# Designing a minibinder against a Xanthomonadales NAD(P)H-dependent oxidoreductase

Target: MRPRLLIVHHSHGWRTRKMAEVMAAAAEATDAVDVVSLGASDANIEDVLAADGYLIGSPETFGSMSGLIKDFFERIYYPAQDRVTGRPYALFVCAGNDGSGAIASMQRVARGLGWKEVQAPVLAHSDEVELRLRDCEQLGAGMALGLSMGIF

Starting minibinder: MRVRLRVRFGGRVYEYSLDPNDPEVERKIEALYKAYTVLLSIYGTPEELEEFKRNYREFVRRIEEAR

This is the structural model for those sequences.
């Protein structure tokens, strides 16, 4: 049975969405996993429980993850607690500045869920998204290949 | 006609294949190299990583010959 990779993302405009699309396409191209890519408001606890690994993407908004990604975590946190321990995840962020606040805030929630960070985040500055799409391909393919091999 | 790449990990062999005439083949083979290199550097043995690098070089050569 093929592992399932869940990509949850929110984008103020096109940037974070493009990163998610590239990751999804790269993961699908491996033919190693089933990919489910959802906007944050469309993703729910059933999606989280069914997935073997996660990619979570957000712009940095006011020094933190976006409100809709925060809302996703709030909706799934307690229902998922103790049920998703050890599952692999990685992050992607689009930011006009540092992006470290969005990364840190999402890592804190993931740590509470017991998720395991298995690859470094992809950070794209707002004016450099297209330069980072190769990193997005690497992250998407890496998550898919790692899940299929049971390497994480 | 698809070309195969073999990757050994944990006593098992995983195969991936690509169409050498895929218009995005060069981007895809670069992404595979980077993804497997990172994964095997963290989780694999030095022998598994080196075998992957040898197999990847032959894989790229075969892709180029088939185009």
């Amino acid at each position: 049975m093929r592992p399932r990779l869940l990509i949850v993302h929110h984008s103020h405009g096109w940037r974070t969405r493009k990163m998610a699309e590239v990751m999804a396409a790269a993961a699908e191209a491996t033919d190693a996993v089933d990919v489910v890519s959802l906007g944050a408001s469309d993703a729910n606890i059933e999606d989280v429980l069914a997935a073997d690994g996660y990619l979570i993407g957000s712009p940095e908004t006011f020094g933190s993850m976006s409100g809709l990604i925060k809302d996703f975590f709030e909706r799934i946190y307690y229902p998922a607690q103790d049920r998703v321990t050890g599952r692999p995840y990685a992050l992607f962020v689009c930011a006009g500045n540092d992006g470290s606040g969005a990364i840190a805030s999402m890592q804190r929630v993931a740590r509470g869920l017991g998720w395991k960070e298995v690859q470094a985040p992809v950070l794209a500055h707002s004016d450099e998204v297209e330069l980072r799409l190769r990193d997005c391909e690497q992250l998407g393919a890496g998550m898919a290949l790692g899940l299929s091999m049971g390497i994480f | 006609m698809r070309v195969r790449l073999r990757v050994r990990f944990g006593g098992r062999v995983y195969e991936y294949s690509l169409d050498p005439n895929d218009p995005e083949v060069e981007r895809k083979i670069e992404a595979l190299y980077k993804a497997y290199t990172v994964l095997l550097s963290i989780y694999g043995t030095p022998e598994e990583l080196e075998e992957f690098k040898r197999n990847y070089r032959e894989f790229v050569r075969r892709i180029e010959e088939a185009r």

All structures and binding effects described here are computed, not measured.

## The binder's strands and first helix

The first candidate, R27A, shortens an arginine in the binder's first helix that only grazes target Glu137. Relative to the starting design, it is predicted to be a much poorer binder. No reliable bound arrangement emerges. Losing a positive charge near the glutamate may matter, but so faint a contact hardly explains the effect.

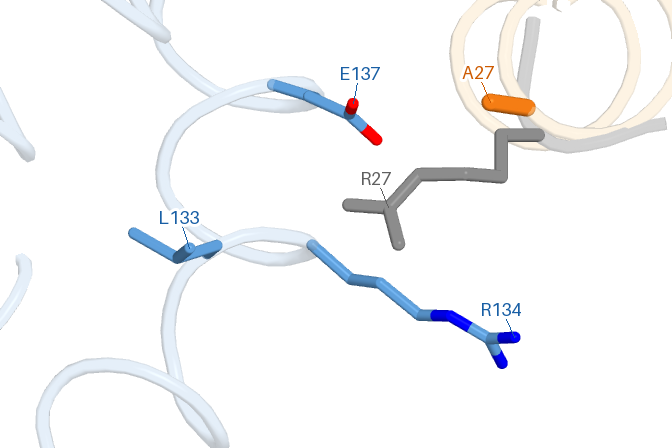
R27A overlaid on the earlier pose near target Leu133, Arg134 and Glu137, with the old side chain gray, the new one orange and target residues blue. Only one of the repeated predictions is pictured each time, with dashes for its possible hydrogen bonds; the discussion ignores those that don't recur across predictions.

V7M/F9L alters the binder's first strand, where Val7 brushes target Met149 and Phe9 rests against Met149 and Ile151. For predicted binding, the pair is very harmful. The variant cannot be placed with confidence, and neither substitution can be blamed individually.

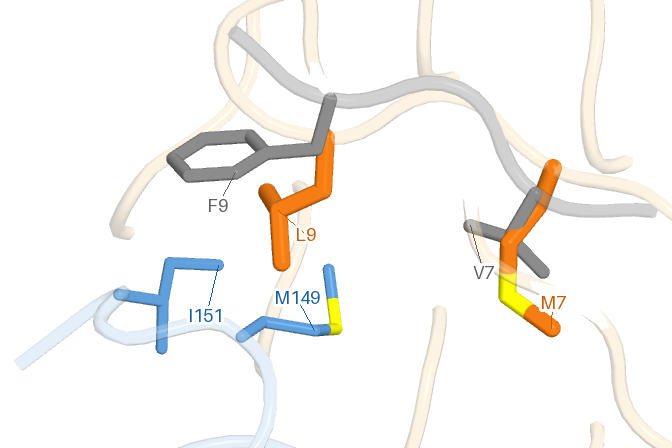
V7M/F9L overlaid on the earlier pose beside target Met149 and Ile151.

R12F replaces a second-strand arginine that has no lasting contact with the target. In this variant, modelled recognition is far poorer than in the starting design. Its placement is uncertain, and the contacts offer no explanation.

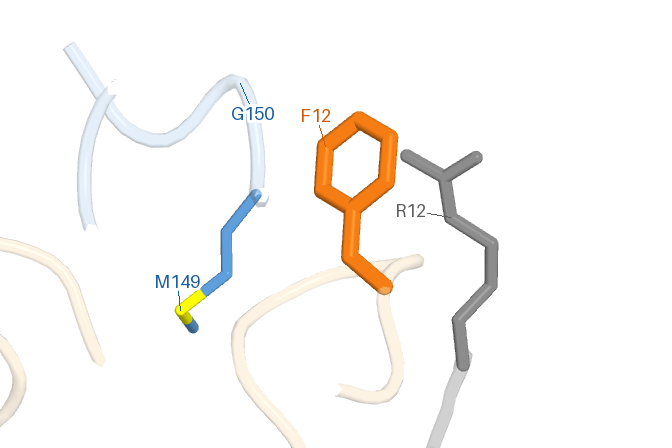
R12F overlaid on the earlier pose near target Met149 and Gly150.

A31G removes a methyl group from the first helix, at a position without a persistent target contact. Relative to the starting design, it makes a poorer predicted binder. No dependable pose is found; glycine's flexibility may loosen this turn of the helix.

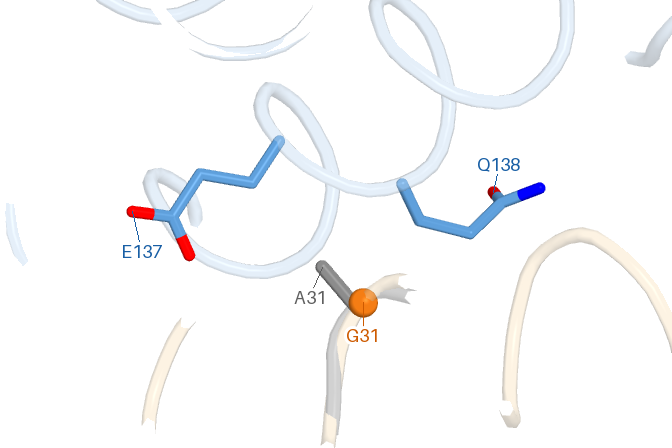
A31G overlaid on the earlier pose near target Glu137 and Gln138.

E30D/K34N shortens binder Glu30, which forms a salt bridge with target Arg134, and Lys34, which lies against target Gln138. The pair is predicted to harm binding. The docking becomes uncertain, perhaps because both replacements have less reach and favor a helix less.

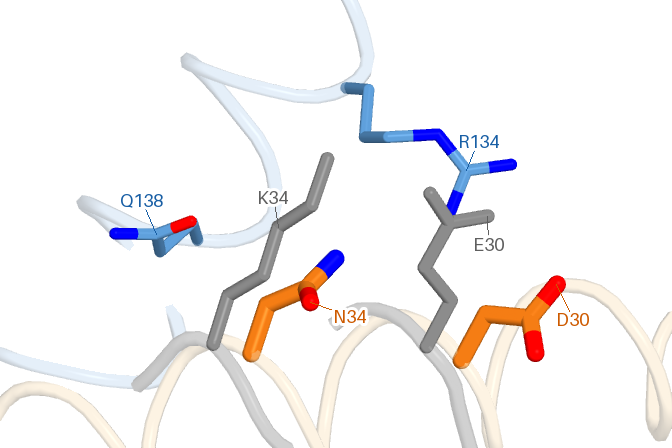
E30D/K34N with target Arg134 and Gln138.

## The middle of the helix and the supporting fold

Y36L replaces a binder tyrosine that lies against target Leu145 and Met149. Predicted recognition improves over the starting design, making this the best design so far. Leu36 keeps the Leu145 contact, while binder Arg27 settles against target Glu137 and binder Tyr16 leaves target Thr30. A smaller, wholly nonpolar side chain may fit this hydrophobic surface more easily.

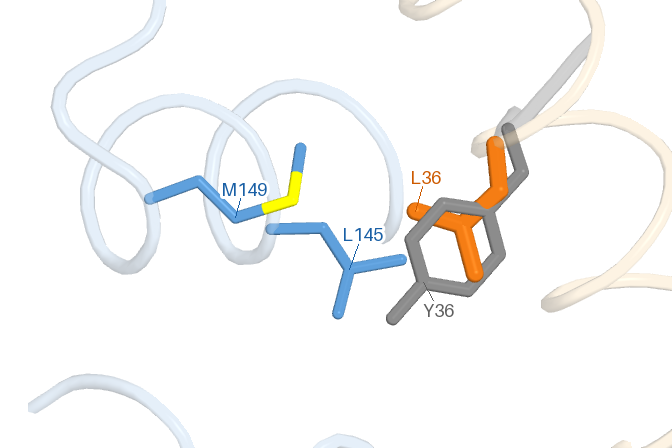
Y36L with target Leu145 and Met149.

A35G removes the binder methyl group that presses on target Ala141. Relative to the best design so far, it makes a much better predicted binder and is carried forward with Y36L. Gly35 only skims target Gln138, Ala141, Gly142 and Leu145, but its neighbors gain contacts. Binder Ala31 meets target Ala29, Lys34 forms a salt bridge with Glu137, and Tyr43 hydrogen-bonds to the backbone of Val118. Binder Arg27 lets go of Glu137, and Tyr14 loses its hydrogen bond to the Met149 backbone. The methyl group probably held the binder's helix away from the target's.

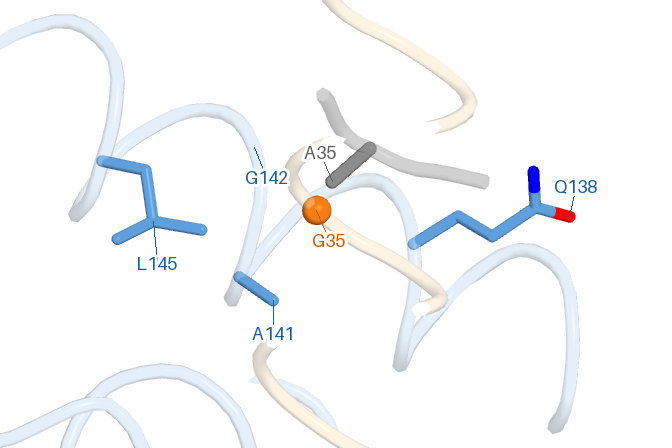
A35G facing target Gln138, Ala141, Gly142 and Leu145.

L18A/N55D changes the binder's second strand and second helix, at positions with no regular target contact. For predicted binding, the pair is beneficial, and both substitutions are kept. Neither new residue engages the target, so the benefit may come indirectly through the fold or overall charge, and cannot be assigned to either one.

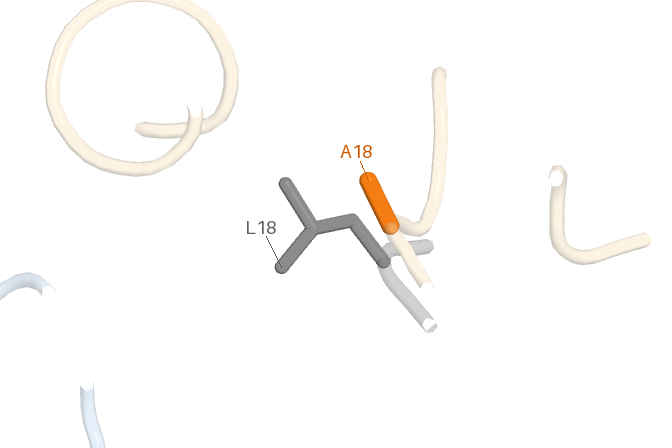
L18A, with no target residue near enough to be drawn.

A31M lengthens the binder alanine that now touches target Ala29. Modelled recognition is about equal to that of the best design so far, so alanine stays. Met31 also reaches target Ala26 and Glu137, and binder Arg27 regains its salt bridge with Glu137. However, binder Glu30 comes close to that same negative charge and Lys34 no longer packs there, so gains and losses may cancel.

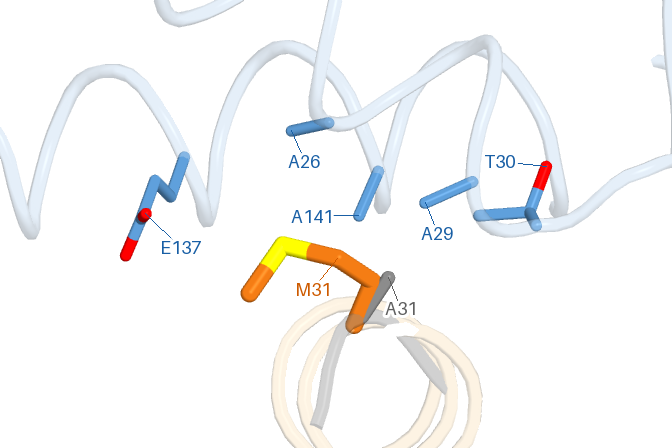
A31M among target Ala26, Ala29, Thr30, Glu137 and Ala141.

## The surface around target Gly142 and Leu145

N21R/L39Y changes a binder loop asparagine with no stable target contact, along with Leu39, which nestles among target Gly142, Leu145, Gly146, Ile151 and Phe152. Relative to the best design so far, the pair makes a far poorer predicted binder. The binder docks differently, with neither new residue holding on to the target. Tyrosine may be too bulky for leucine's niche, although it is not tested alone.

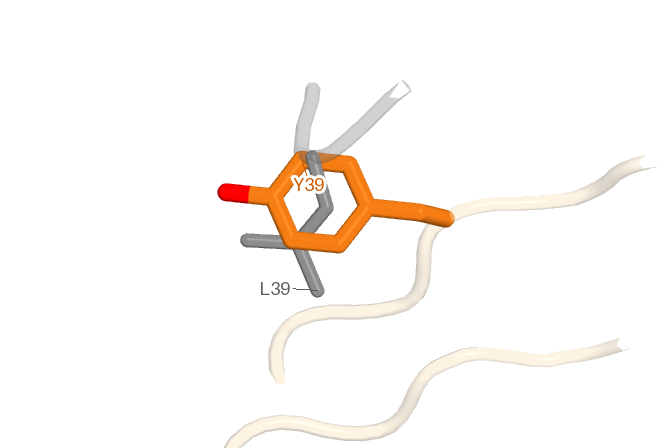
L39Y, with the earlier binder overlaid on the new pose and no target residue near enough to be drawn.

F9I/G35L replaces binder Phe9, which covers target Met149 and Ile151, and Gly35, which skims the target helix around Ala141. The computed effect on binding is very harmful. The pose shifts: Ile9 retains only Ile151, and Leu35 lands on target Gln119 and Phe152. This suggests that leucine cannot fit where the glycine sat.

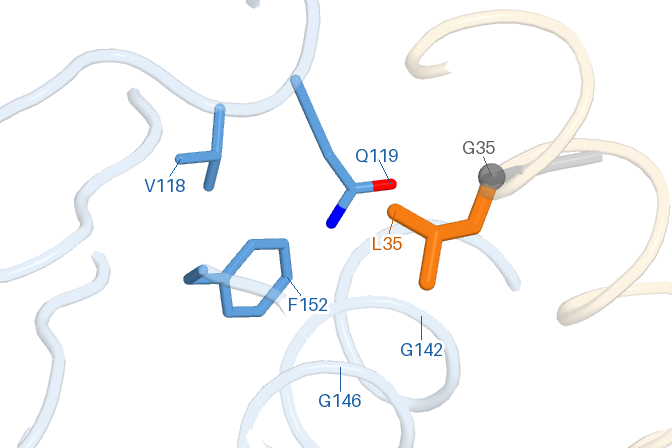
G35L near target Val118, Gln119, Gly142, Gly146 and Phe152, with the earlier binder overlaid on the new pose.

The next candidate makes G35L alone, at the same close approach to target Ala141 and Gly142. Predicted recognition is far poorer than in the best design so far. No convincing pose remains. Leucine here is thus sufficient for a large loss, probably by wedging the helices apart.

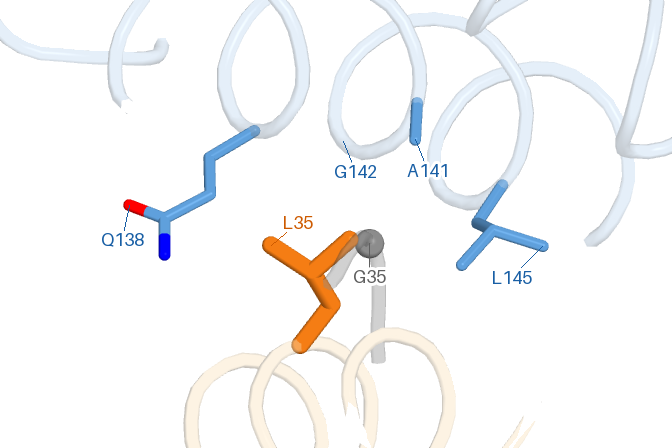
G35L with target Gln138, Ala141, Gly142 and Leu145.

A31G/L39M changes binder Ala31, against target Ala29, and Leu39, in its niche beside target Gly142 and Gly146. Relative to the best design so far, the pair makes a much poorer predicted binder. Met39 keeps leucine's partners and adds Gln119 and Met149, but Gly31 makes only glancing contacts. Binder Leu32 loses target Leu145, and Lys34 loses Gln138. A31G was unfavorable alone in the starting design, so methionine's share of the loss is unclear.

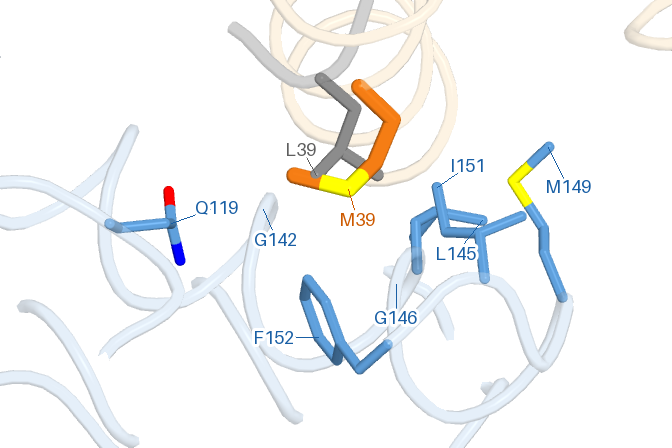
L39M among target Gln119, Gly142, Leu145, Gly146, Met149, Ile151 and Phe152.

## The rim and center of the interface

K28W replaces a binder lysine that leans on target Ala29. For predicted binding, it is inconsequential and is not kept. Trp28 lies against target Thr30 and hydrogen-bonds to its backbone, but binder Tyr16 loses target Leu145 and Lys34 approaches the like-charged Arg134. These changes may offset one another.

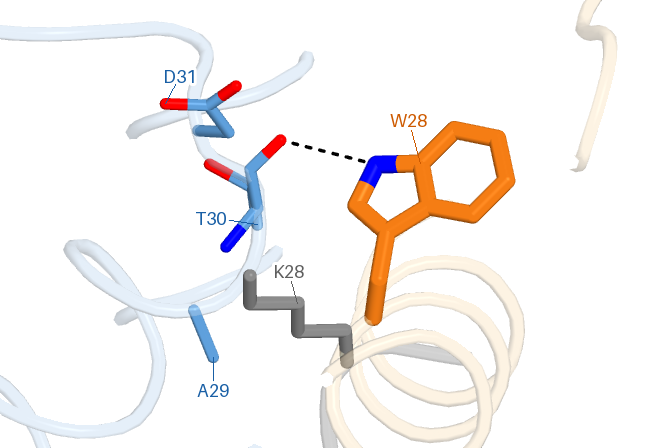
K28W beside target Ala29, Thr30 and Asp31.

F9L/I42L alters binder Phe9, on target Met149 and Ile151, and Ile42, which brushes target Val118 and Gln119. Modelled recognition roughly matches that of the best design so far, which is retained. Leu9 keeps only Met149, Leu42 remains peripheral, and binder Leu39 picks up Met149. This tolerance hints that V7M caused the earlier V7M/F9L loss, though the backgrounds differ.

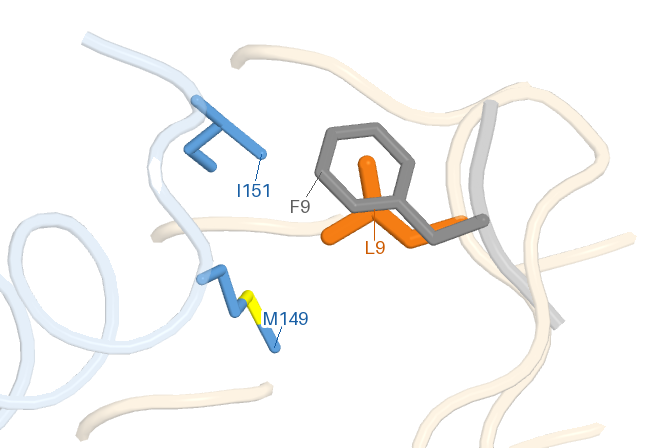
F9L beside target Met149 and Ile151.

V38L enlarges a binder valine lying against target Gln138. Relative to the best design so far, it makes an essentially equivalent predicted binder and is not adopted. Leu38 keeps the same partner, so its extra carbon apparently adds little.

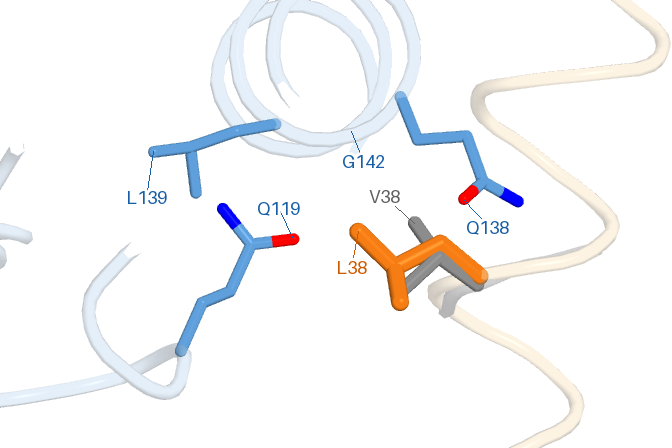
V38L near target Gln119, Gln138, Leu139 and Gly142.

L32N/L39E puts polar side chains in place of binder Leu32, which touches target Leu145, and Leu39, which fills the adjacent niche. For predicted binding, the pair is very harmful. The binder has no well-defined placement, plausibly because burying an amide and a charge against nonpolar surface is costly.

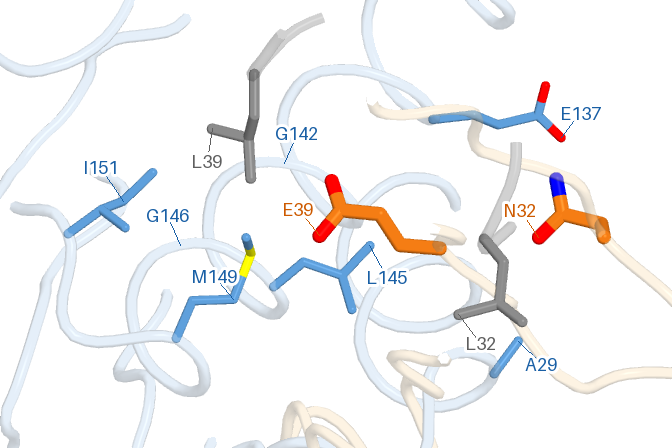
L32N/L39E overlaid on the earlier pose near target Ala29, Gly142, Leu145, Gly146, Met149 and Ile151.

G35W/V38L enlarges binder Gly35, close to target Ala141 and Gly142, and Val38, against target Gln138. Predicted recognition is far poorer than in the best design so far. No credible pose is obtained. Since V38L alone is neutral, tryptophan is the likely cause, again suggesting a lack of room at position 35.

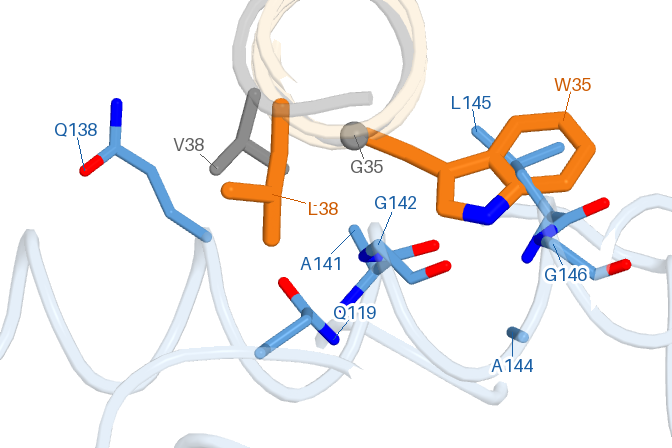
G35W/V38L overlaid on the earlier pose near target Gln138, Ala141, Gly142, Leu145 and Gly146.

## What the target asks of a binder

The best design overall carries L18A/A35G/Y36L/N55D. It has a confidently modelled interface and is predicted to bind far better than the starting design.

Final minibinder: MRVRLRVRFGGRVYEYSADPNDPEVERKIEALYKGLTVLLSIYGTPEELEEFKRDYREFVRRIEEAR

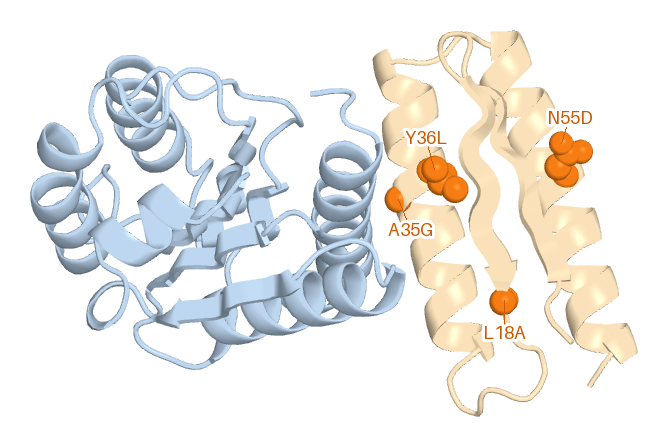
The final complex, with the target pale blue, the binder pale orange and side chains that differ from the start as orange spheres.

The predictions favor a binder helix lying close against the target helix that runs from Glu137 to Met149. Binder position 35 does best as glycine, ahead of alanine and far from tolerating leucine or tryptophan. Around it, the favored side chains are leucines: Leu32 on target Leu145, Leu36 on Leu145 and Met149, and Leu39 in the niche formed by Gly142, Leu145, Gly146, Ile151 and Phe152. Every candidate that replaces Leu39 fares much worse in the models, although each also carries another substitution.

Binder Phe9, Tyr14 and Tyr43 extend the nonpolar cover over target Met149, Ile151 and Phe152. Polar anchors lie at the edges, where binder Tyr43 bonds to the Val118 backbone and Lys34 pairs with Glu137. Larger side chains at binder positions 28, 31 and 38 are tolerated without predicted gain.

The predictions argue against bulk at binder position 35, glycine at 31 and polar replacements for Leu32 and Leu39 together. They also favor keeping binder Arg12 and Arg27, whose replacement in the starting design is costly despite their having little or no direct contact with the target.